Fitting a minibinder to a bacterial SET domain

A tryptophan, with a second one right beside it, marks a loop in this site on a SET domain-containing protein from Solirubrobacteraceae. The site also includes strands that offer a glutamate, a valine and a glutamine. Our binder is a helical protein of 67 residues. All structures and binding effects here are computed estimates that no experiment has tested.

Target sequence: MPEGLEIKEGPYGRGVFATRAFAAGEAVEHCPTLELPGDEVVGQLGDYVFGSNENEDDVILLLGYGMLYNHSSEANCEYVQEAPRVIMFQTLRAIEPGEELFIDYGEEWWSTRNRKPD

Starting binder: SEAAKFARLYDYIRREYVATDELPTLSKALEEIYGSRGDVTPEQYAQITRIHQEVIRQVLADVAAEQ

The two are predicted to dock like this:
């Protein structure tokens, strides 16, 4: 369970929420990843996986809370490829306890990889 | 050069952070350095990601030291 985070219902449905303050630029979660052929993913899991940057036939599963962050065009977090099999989520600004953490799936770099933003 | 990219990115991120209290995303940093996010090779993306993280750390440290 990632430290300082909790999953709960909020105004936008189930999401990832801070349980403590985070400074601007602070890593909130380091998610190990698994890359799989897309045809090996069935059912509801297909709604959560990320598209692969390197192979359009593959998908990426993020462990921890990595597939549970909700989208906002006013996102307060971003994710970056920290290492070959690790995606890190970090804050863009200071976060107060109780705030929901959002990412922006609509960034052009990411959205060209098989995942549509809202 | 890598030093020039660092300096450009530092100036950009510091300016935006001081003005808005928010860090620019990696996507905006790529656009600032290369002019187009679509033109970046995987190797360039990895390099800029590394530089971006290092610049963020430096900007935050410098701003904190200035109180």
């Amino acid at each position: 369970m990632p430290e300082g985070l909790e999953i709960k219902e909020g105004p936008y449905g189930r999401g990832v929420f801070a349980t403590r303050a985070f400074a601007a630029g602070e890593a909130v979660e380091h998610c190990p990843t698994l890359e799989l052929p897309g045809d090996e993913v069935v059912g509801q899991l297909g709604d959560y996986v990320f598209g692969s940057n390197e192979n359009e036939d593959d998908v990426i599963l993020l462990l921890g809370y990595g597939m549970l962050y909700n989208h906002s065009s006013e996102a307060n977090c971003e994710y970056v490829q920290e290492a070959p099999r690790v995606i890190m989520f970090q804050t863009l600004r200071a976060i107060e306890p109780g705030e929901e953490l959002f990412i922006d799936y609509g960034e052009e770099w990411w959205s060209t990889r098989n995942r549509k933003p809202d | 050069s890598e030093a020039a990219k660092f300096a450009r990115l530092y100036d950009y991120i510091r300016r935006e952070y001081v003005a808005t209290d928010e860090l620019p995303t990696l996507s905006k940093a790529l656009e600032e350095i290369y002019g187009s996010r679509g033109d970046v090779t995987p190797e360039q993306y990895a390099q800029i990601t590394r530089i971006h993280q290092e610049v963020i750390r430096q900007v935050l440290a410098d701003v904190a030291a200035e109180q």

At the start, the binder's Leu23 and Leu26 make backbone hydrogen bonds with the target's Leu92 and Glu78, respectively, and its Tyr45 rests on the target's Trp109. Each variant makes one edit to the working design, the best binder so far, and is compared with it.

Problem: Pro42, in the binder's third helix, grazes the target's Glu54. What does Pro42 to Lys do?

Solution: The variant ranks far worse, and the model cannot place it reliably. Lysine could pair with glutamate, but proline's rigidity may matter more for shaping the helix.

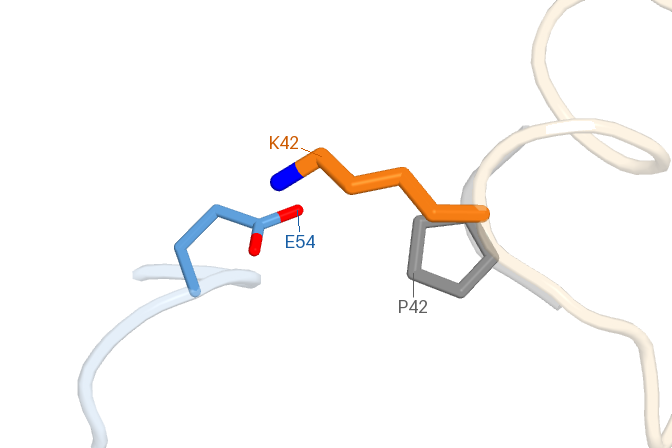
Pro42 to Lys near Glu54, overlaid on the earlier pose, with the old side chain gray, the new one orange and target residues blue. The close-ups each come from a single predicted structure, whose polar contacts are dashed; the text follows the consensus of the predictions, so the two can differ.

Problem: Ser27, in the second helix, just brushes the target's Glu107. How does Ser27 to Tyr fare?

Solution: It is expected to hurt badly. No convincing pose emerges, perhaps because a ring needs more room than the target's loop allows.

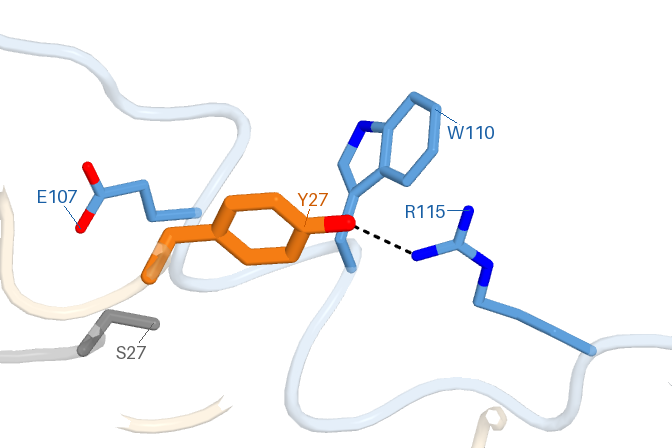
Ser27 to Tyr, with the target's Glu107, Trp110 and Arg115.

Problem: The binder's loop residue Asp21 lightly touches the target's Leu92 and Arg93. What about Asp21 to Leu?

Solution: By the model, binding becomes much less likely, with no dependable pose. Aspartate often steadies turns through hydrogen bonds that leucine's side chain cannot make.

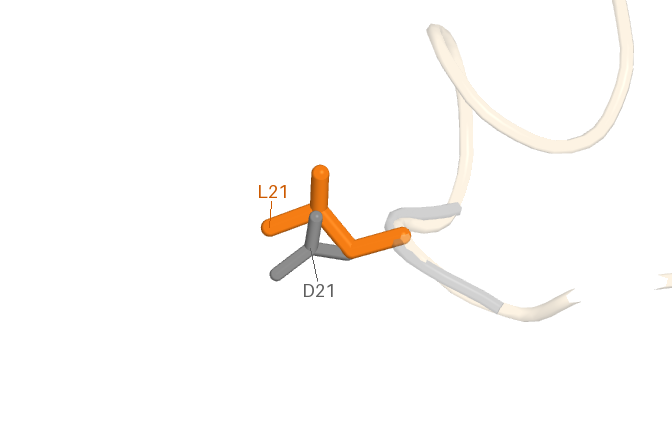
Asp21 to Leu on the earlier pose, with no target residue close enough to draw.

Problem: Leu60, in the third helix, lies against the target's Ala24. What follows from Leu60 to Glu?

Solution: The ranking drops steeply and the placement becomes uncertain. A charged group is probably a poor partner for alanine's methyl.

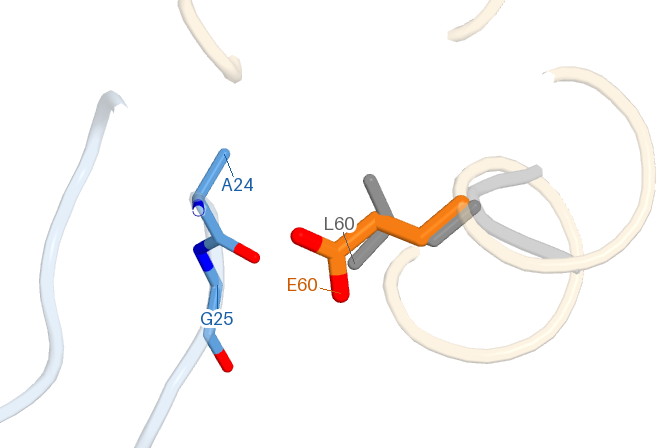
Leu60 to Glu on the earlier pose, beside the target's Ala24 and Gly25.

Problem: Tyr12, in the first helix, has no lasting contact with the target. Does Tyr12 to Leu matter?

Solution: This variant ranks far better and becomes the working design. Leu12 also stays clear of the target, but the binder's Ser27 gains a hydrogen bond to the target's Trp110. Leucine favors helices and may settle the binder's fold, although the contacts do not establish that.

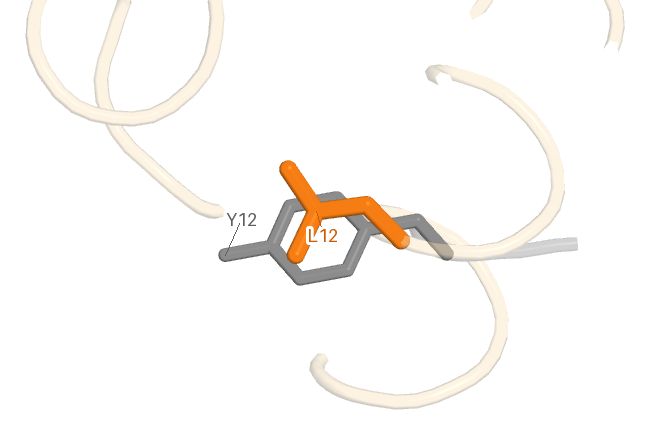
Tyr12 to Leu, with no target residue near enough to show.

Problem: His52, in the third helix, only skims the target's Glu78. How does His52 to Trp compare?

Solution: It ranks much worse, even though Trp52 packs against the target's Glu78 and Val80. The bulky, mostly nonpolar indole may cover the carboxylate without offering it a well-placed hydrogen bond.

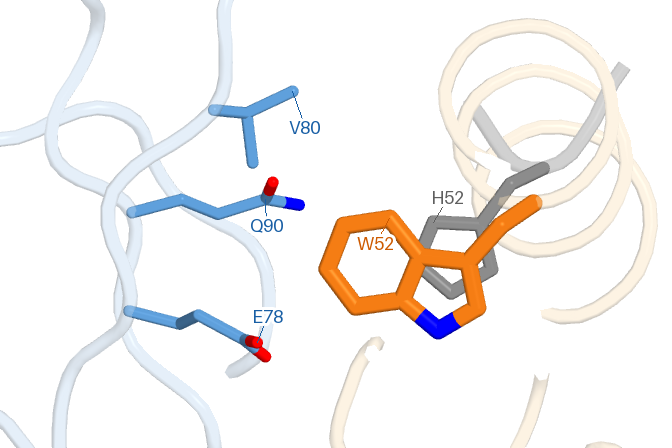
His52 to Trp, with the target's Glu78, Val80 and Gln90.

Problem: The binder's loop residue Leu23 touches the target's Ala24 and Leu92, sharing a backbone hydrogen bond with the latter. What happens with Leu23 to His?

Solution: The model finds this variant far less likely to bind and settles on no pose. A polar ring probably fits poorly among these nonpolar neighbors and may disturb the backbone pairing.

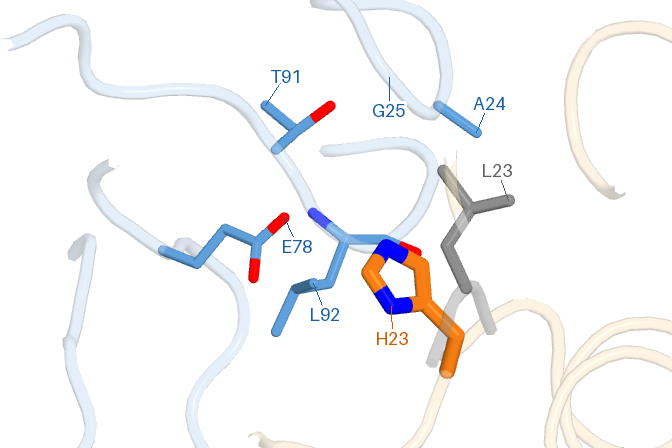
Leu23 to His among the target's Ala24, Gly25, Glu78, Thr91 and Leu92.

Problem: Asp39, in the loop before the third helix, grazes the target's Ser111. What does Asp39 to Gly change?

Solution: The edit is expected to hurt considerably. Gly39 keeps no regular contact, and the binder's Thr25 loses its packing against the target's Glu78. Aspartate may help hold the loop in shape.

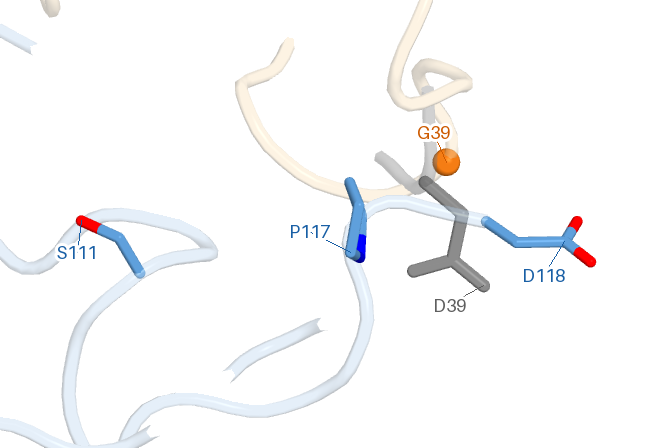
Asp39 to Gly, with the target's Ser111, Pro117 and Asp118.

Problem: In the working design, Tyr45 of the third helix rests on the target's Trp110 and Thr112. How does Tyr45 to Trp do?

Solution: It ranks far worse. The binder shifts, Trp45 meets the target's Asn53 instead, and the binder's Ser27, Leu30 and Val40 all lose contacts with Trp110. The larger ring seems to dislodge the whole cluster.

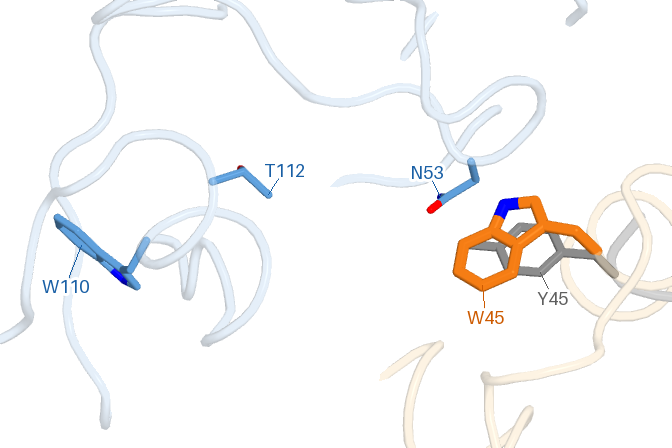
Tyr45 to Trp, with the target's Asn53, Trp110 and Thr112.

Problem: Back at the binder's Asp39, with its faint touch on the target's Ser111, what does Asp39 to Ser do?

Solution: Predicted binding is much less likely, and the pose is unresolved. Since neither glycine nor serine substitutes, the loop may need the carboxylate itself.

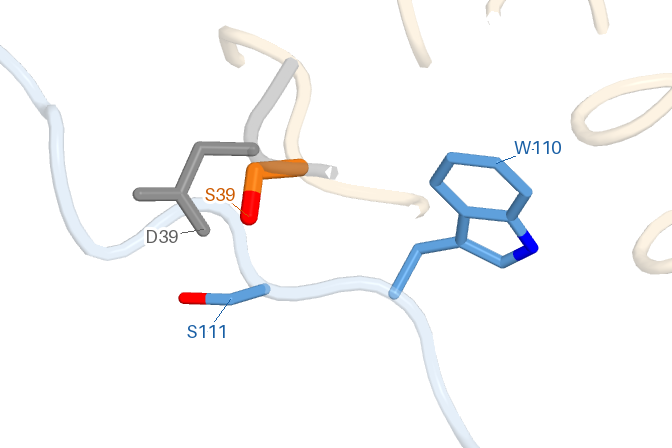
Asp39 to Ser on the earlier pose, near the target's Trp110 and Ser111.

Problem: Thr41, just before the third helix, makes no persistent target contact. What comes of Thr41 to Ala?

Solution: A much worse ranking, with no trustworthy pose. Target contacts cannot explain it, but threonine often caps the start of a helix with its hydroxyl, which alanine lacks.

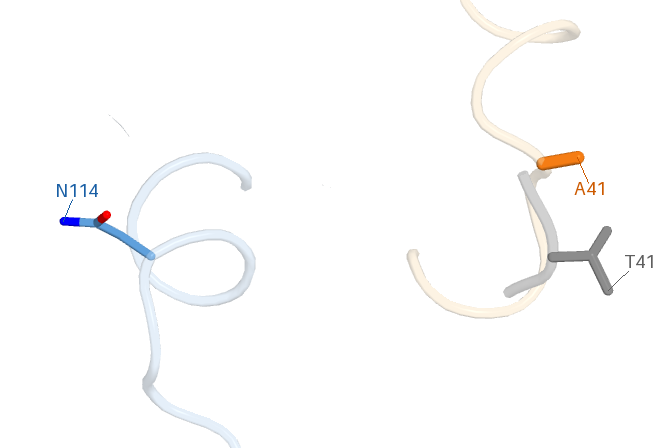
Thr41 to Ala, with the target's Asn114.

Problem: Gln53, in the third helix, hydrogen bonds to the target's Gln90. What is the effect of Gln53 to Thr?

Solution: The model expects it to hurt a great deal and cannot position the binder confidently. Threonine is polar but probably too short to reproduce that bond.

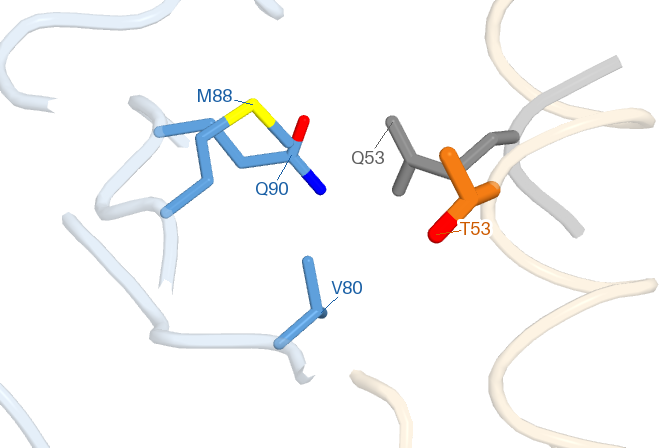
Gln53 to Thr, with the target's Val80, Met88 and Gln90.

Problem: The binder's loop residue Val40 leans on the target's Trp110 and makes a backbone hydrogen bond with Ser111. How about Val40 to Thr?

Solution: This ranks far worse, and no clear pose survives. The shapes are nearly identical, which suggests that a hydroxyl is unwelcome where a methyl suits the tryptophan.

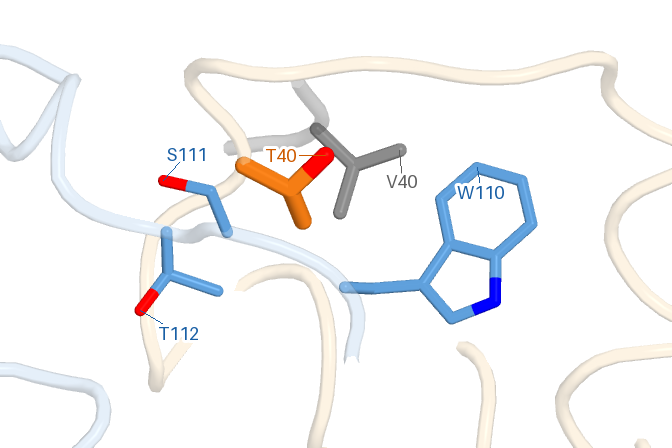
Val40 to Thr on the earlier pose, with the target's Trp110, Ser111 and Thr112.

Problem: Glu22, in the loop after the first helix, lies along the target's Arg93. Where does Glu22 to Val lead?

Solution: To a variant far less likely to bind, by the model, and of uncertain placement. Valine lacks both the reach and the negative charge that presumably suit arginine.

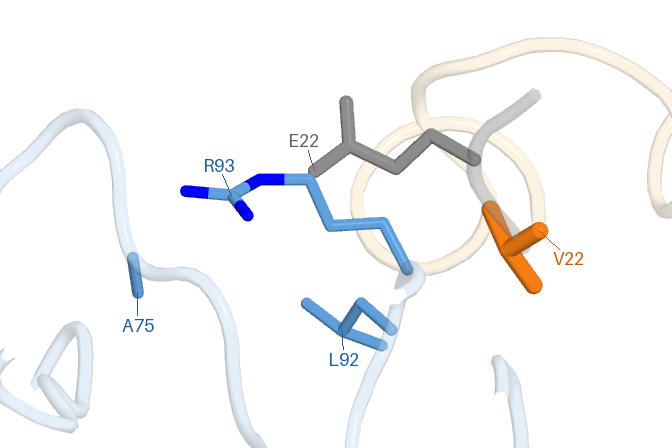
Glu22 to Val on the earlier pose, with the target's Ala75, Leu92 and Arg93.

Problem: Returning to the binder's Gln53 and its hydrogen bond with the target's Gln90, how does Gln53 to Phe compare?

Solution: It also ranks much worse, without a reliable pose. Phenylalanine has length but no polar tip, so both substitutions point to a need for glutamine's far-reaching amide.

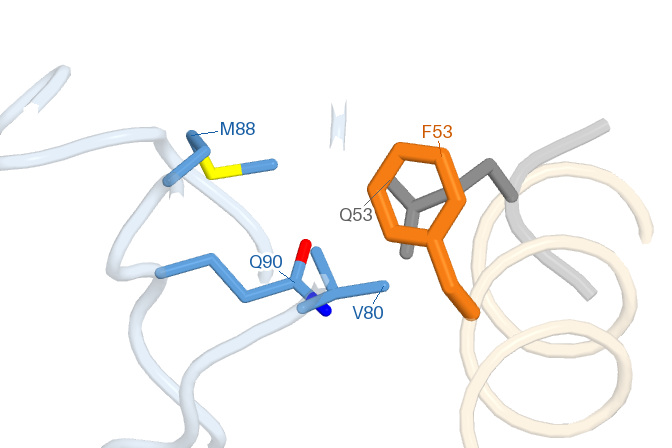
Gln53 to Phe, with the target's Val80, Met88 and Gln90.

Problem: The binder's Ser27 now nestles against the target's Glu107 and hydrogen bonds to both it and Trp110. What does Ser27 to Phe do?

Solution: Expect it to hurt heavily, says the model, which finds no firm pose. As with tyrosine, a large ring probably crowds a spot suited to a small polar group.

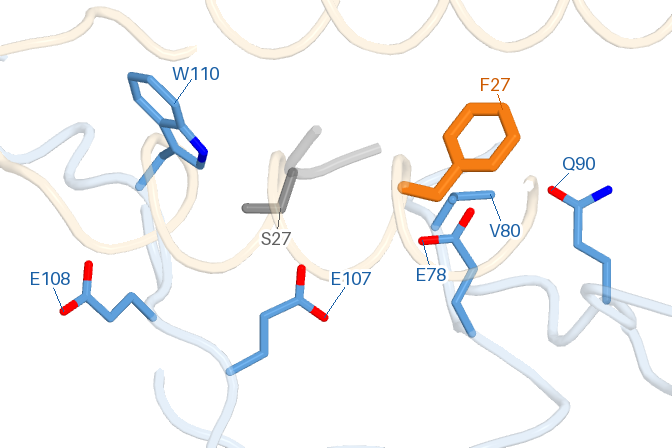
Ser27 to Phe on the earlier pose, with the target's Glu78, Val80, Gln90, Glu107, Glu108 and Trp110.

Problem: Gly38, in the loop before the third helix, brushes the target's Trp110 and Ser111. What happens with Gly38 to Lys?

Solution: The variant ranks better, so Lys38 joins Leu12 in the working design. The lysine has no consistent target contact, and the binder's Val40 stops packing against Trp110, so the contacts leave the gain unexplained. A less flexible loop, or added positive charge near an acidic target, might contribute.

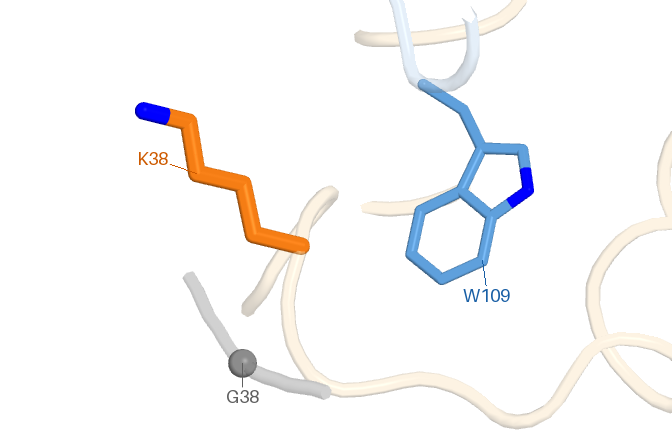
Gly38 to Lys near the target's Trp109, with the old binder overlaid on the new pose.

Problem: The binder's Pro42 now has no stable target contact. How does Pro42 to Leu turn out?

Solution: It ranks far worse, leaving the pose in doubt. With lysine and leucine both faring poorly, proline's likely job is to organize the start of the third helix.

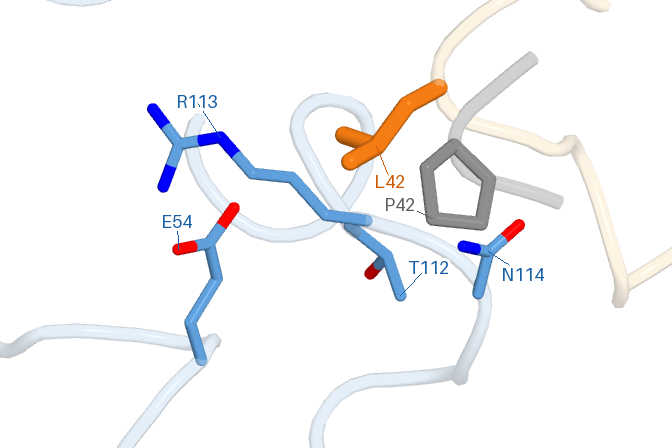
Pro42 to Leu, with the target's Glu54, Thr112, Arg113 and Asn114.

Problem: The binder's His52 still barely reaches the target's Glu78. What does His52 to Tyr do?

Solution: The edit is expected to help, and it is kept. Tyr52 packs against Glu78 and hydrogen bonds to it, while the binder's Thr25 gives up its own contact there. Unlike tryptophan, tyrosine ends in a hydroxyl, which probably lets it satisfy the carboxylate it covers.

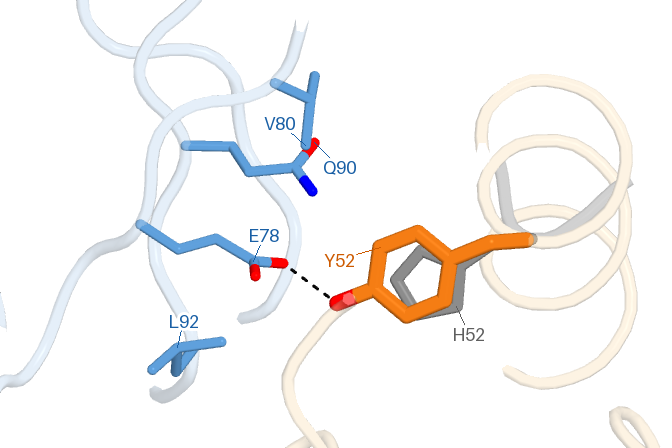
His52 to Tyr, with the target's Glu78, Val80, Gln90 and Leu92.

The best design overall carries Tyr12 to Leu, Gly38 to Lys and His52 to Tyr. It ranks far better than the start, and its predicted interface is confident.

Final binder: SEAAKFARLYDLIRREYVATDELPTLSKALEEIYGSRKDVTPEQYAQITRIYQEVIRQVLADVAAEQ

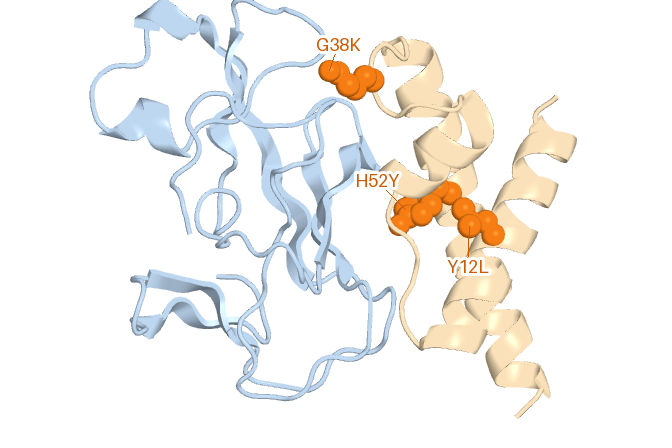
The final complex, with the target pale blue, the binder pale orange and the changed side chains as orange spheres.

So what does this target want? Along its strands, the predictions favor well-placed polar partners: binder Tyr52 for Glu78 and binder Gln53 for Gln90. The binder's Leu26 adds a backbone hydrogen bond to Glu78 and covers Val80. Around the target's Leu92, they favor nonpolar Leu23 with its backbone pairing, joined by Thr25, while the binder's Glu22 lies along Arg93 and its Tyr17 meets Ala24.

At the target's tryptophan loop, the predictions favor a small Ser27 against Glu107, with nonpolar Val40 and aromatic Tyr45 on Trp109 in the final model. They also favor binder residues that may act through its shape: Leu12, Asp21, Lys38, Asp39, Thr41 and Pro42.

By the model, the things to avoid in the binder are aromatic rings at position 27, tryptophan at 45 or 52, polar replacements for Leu23, Val40 or Leu60, and the loss of the polar tips of Glu22 and Gln53.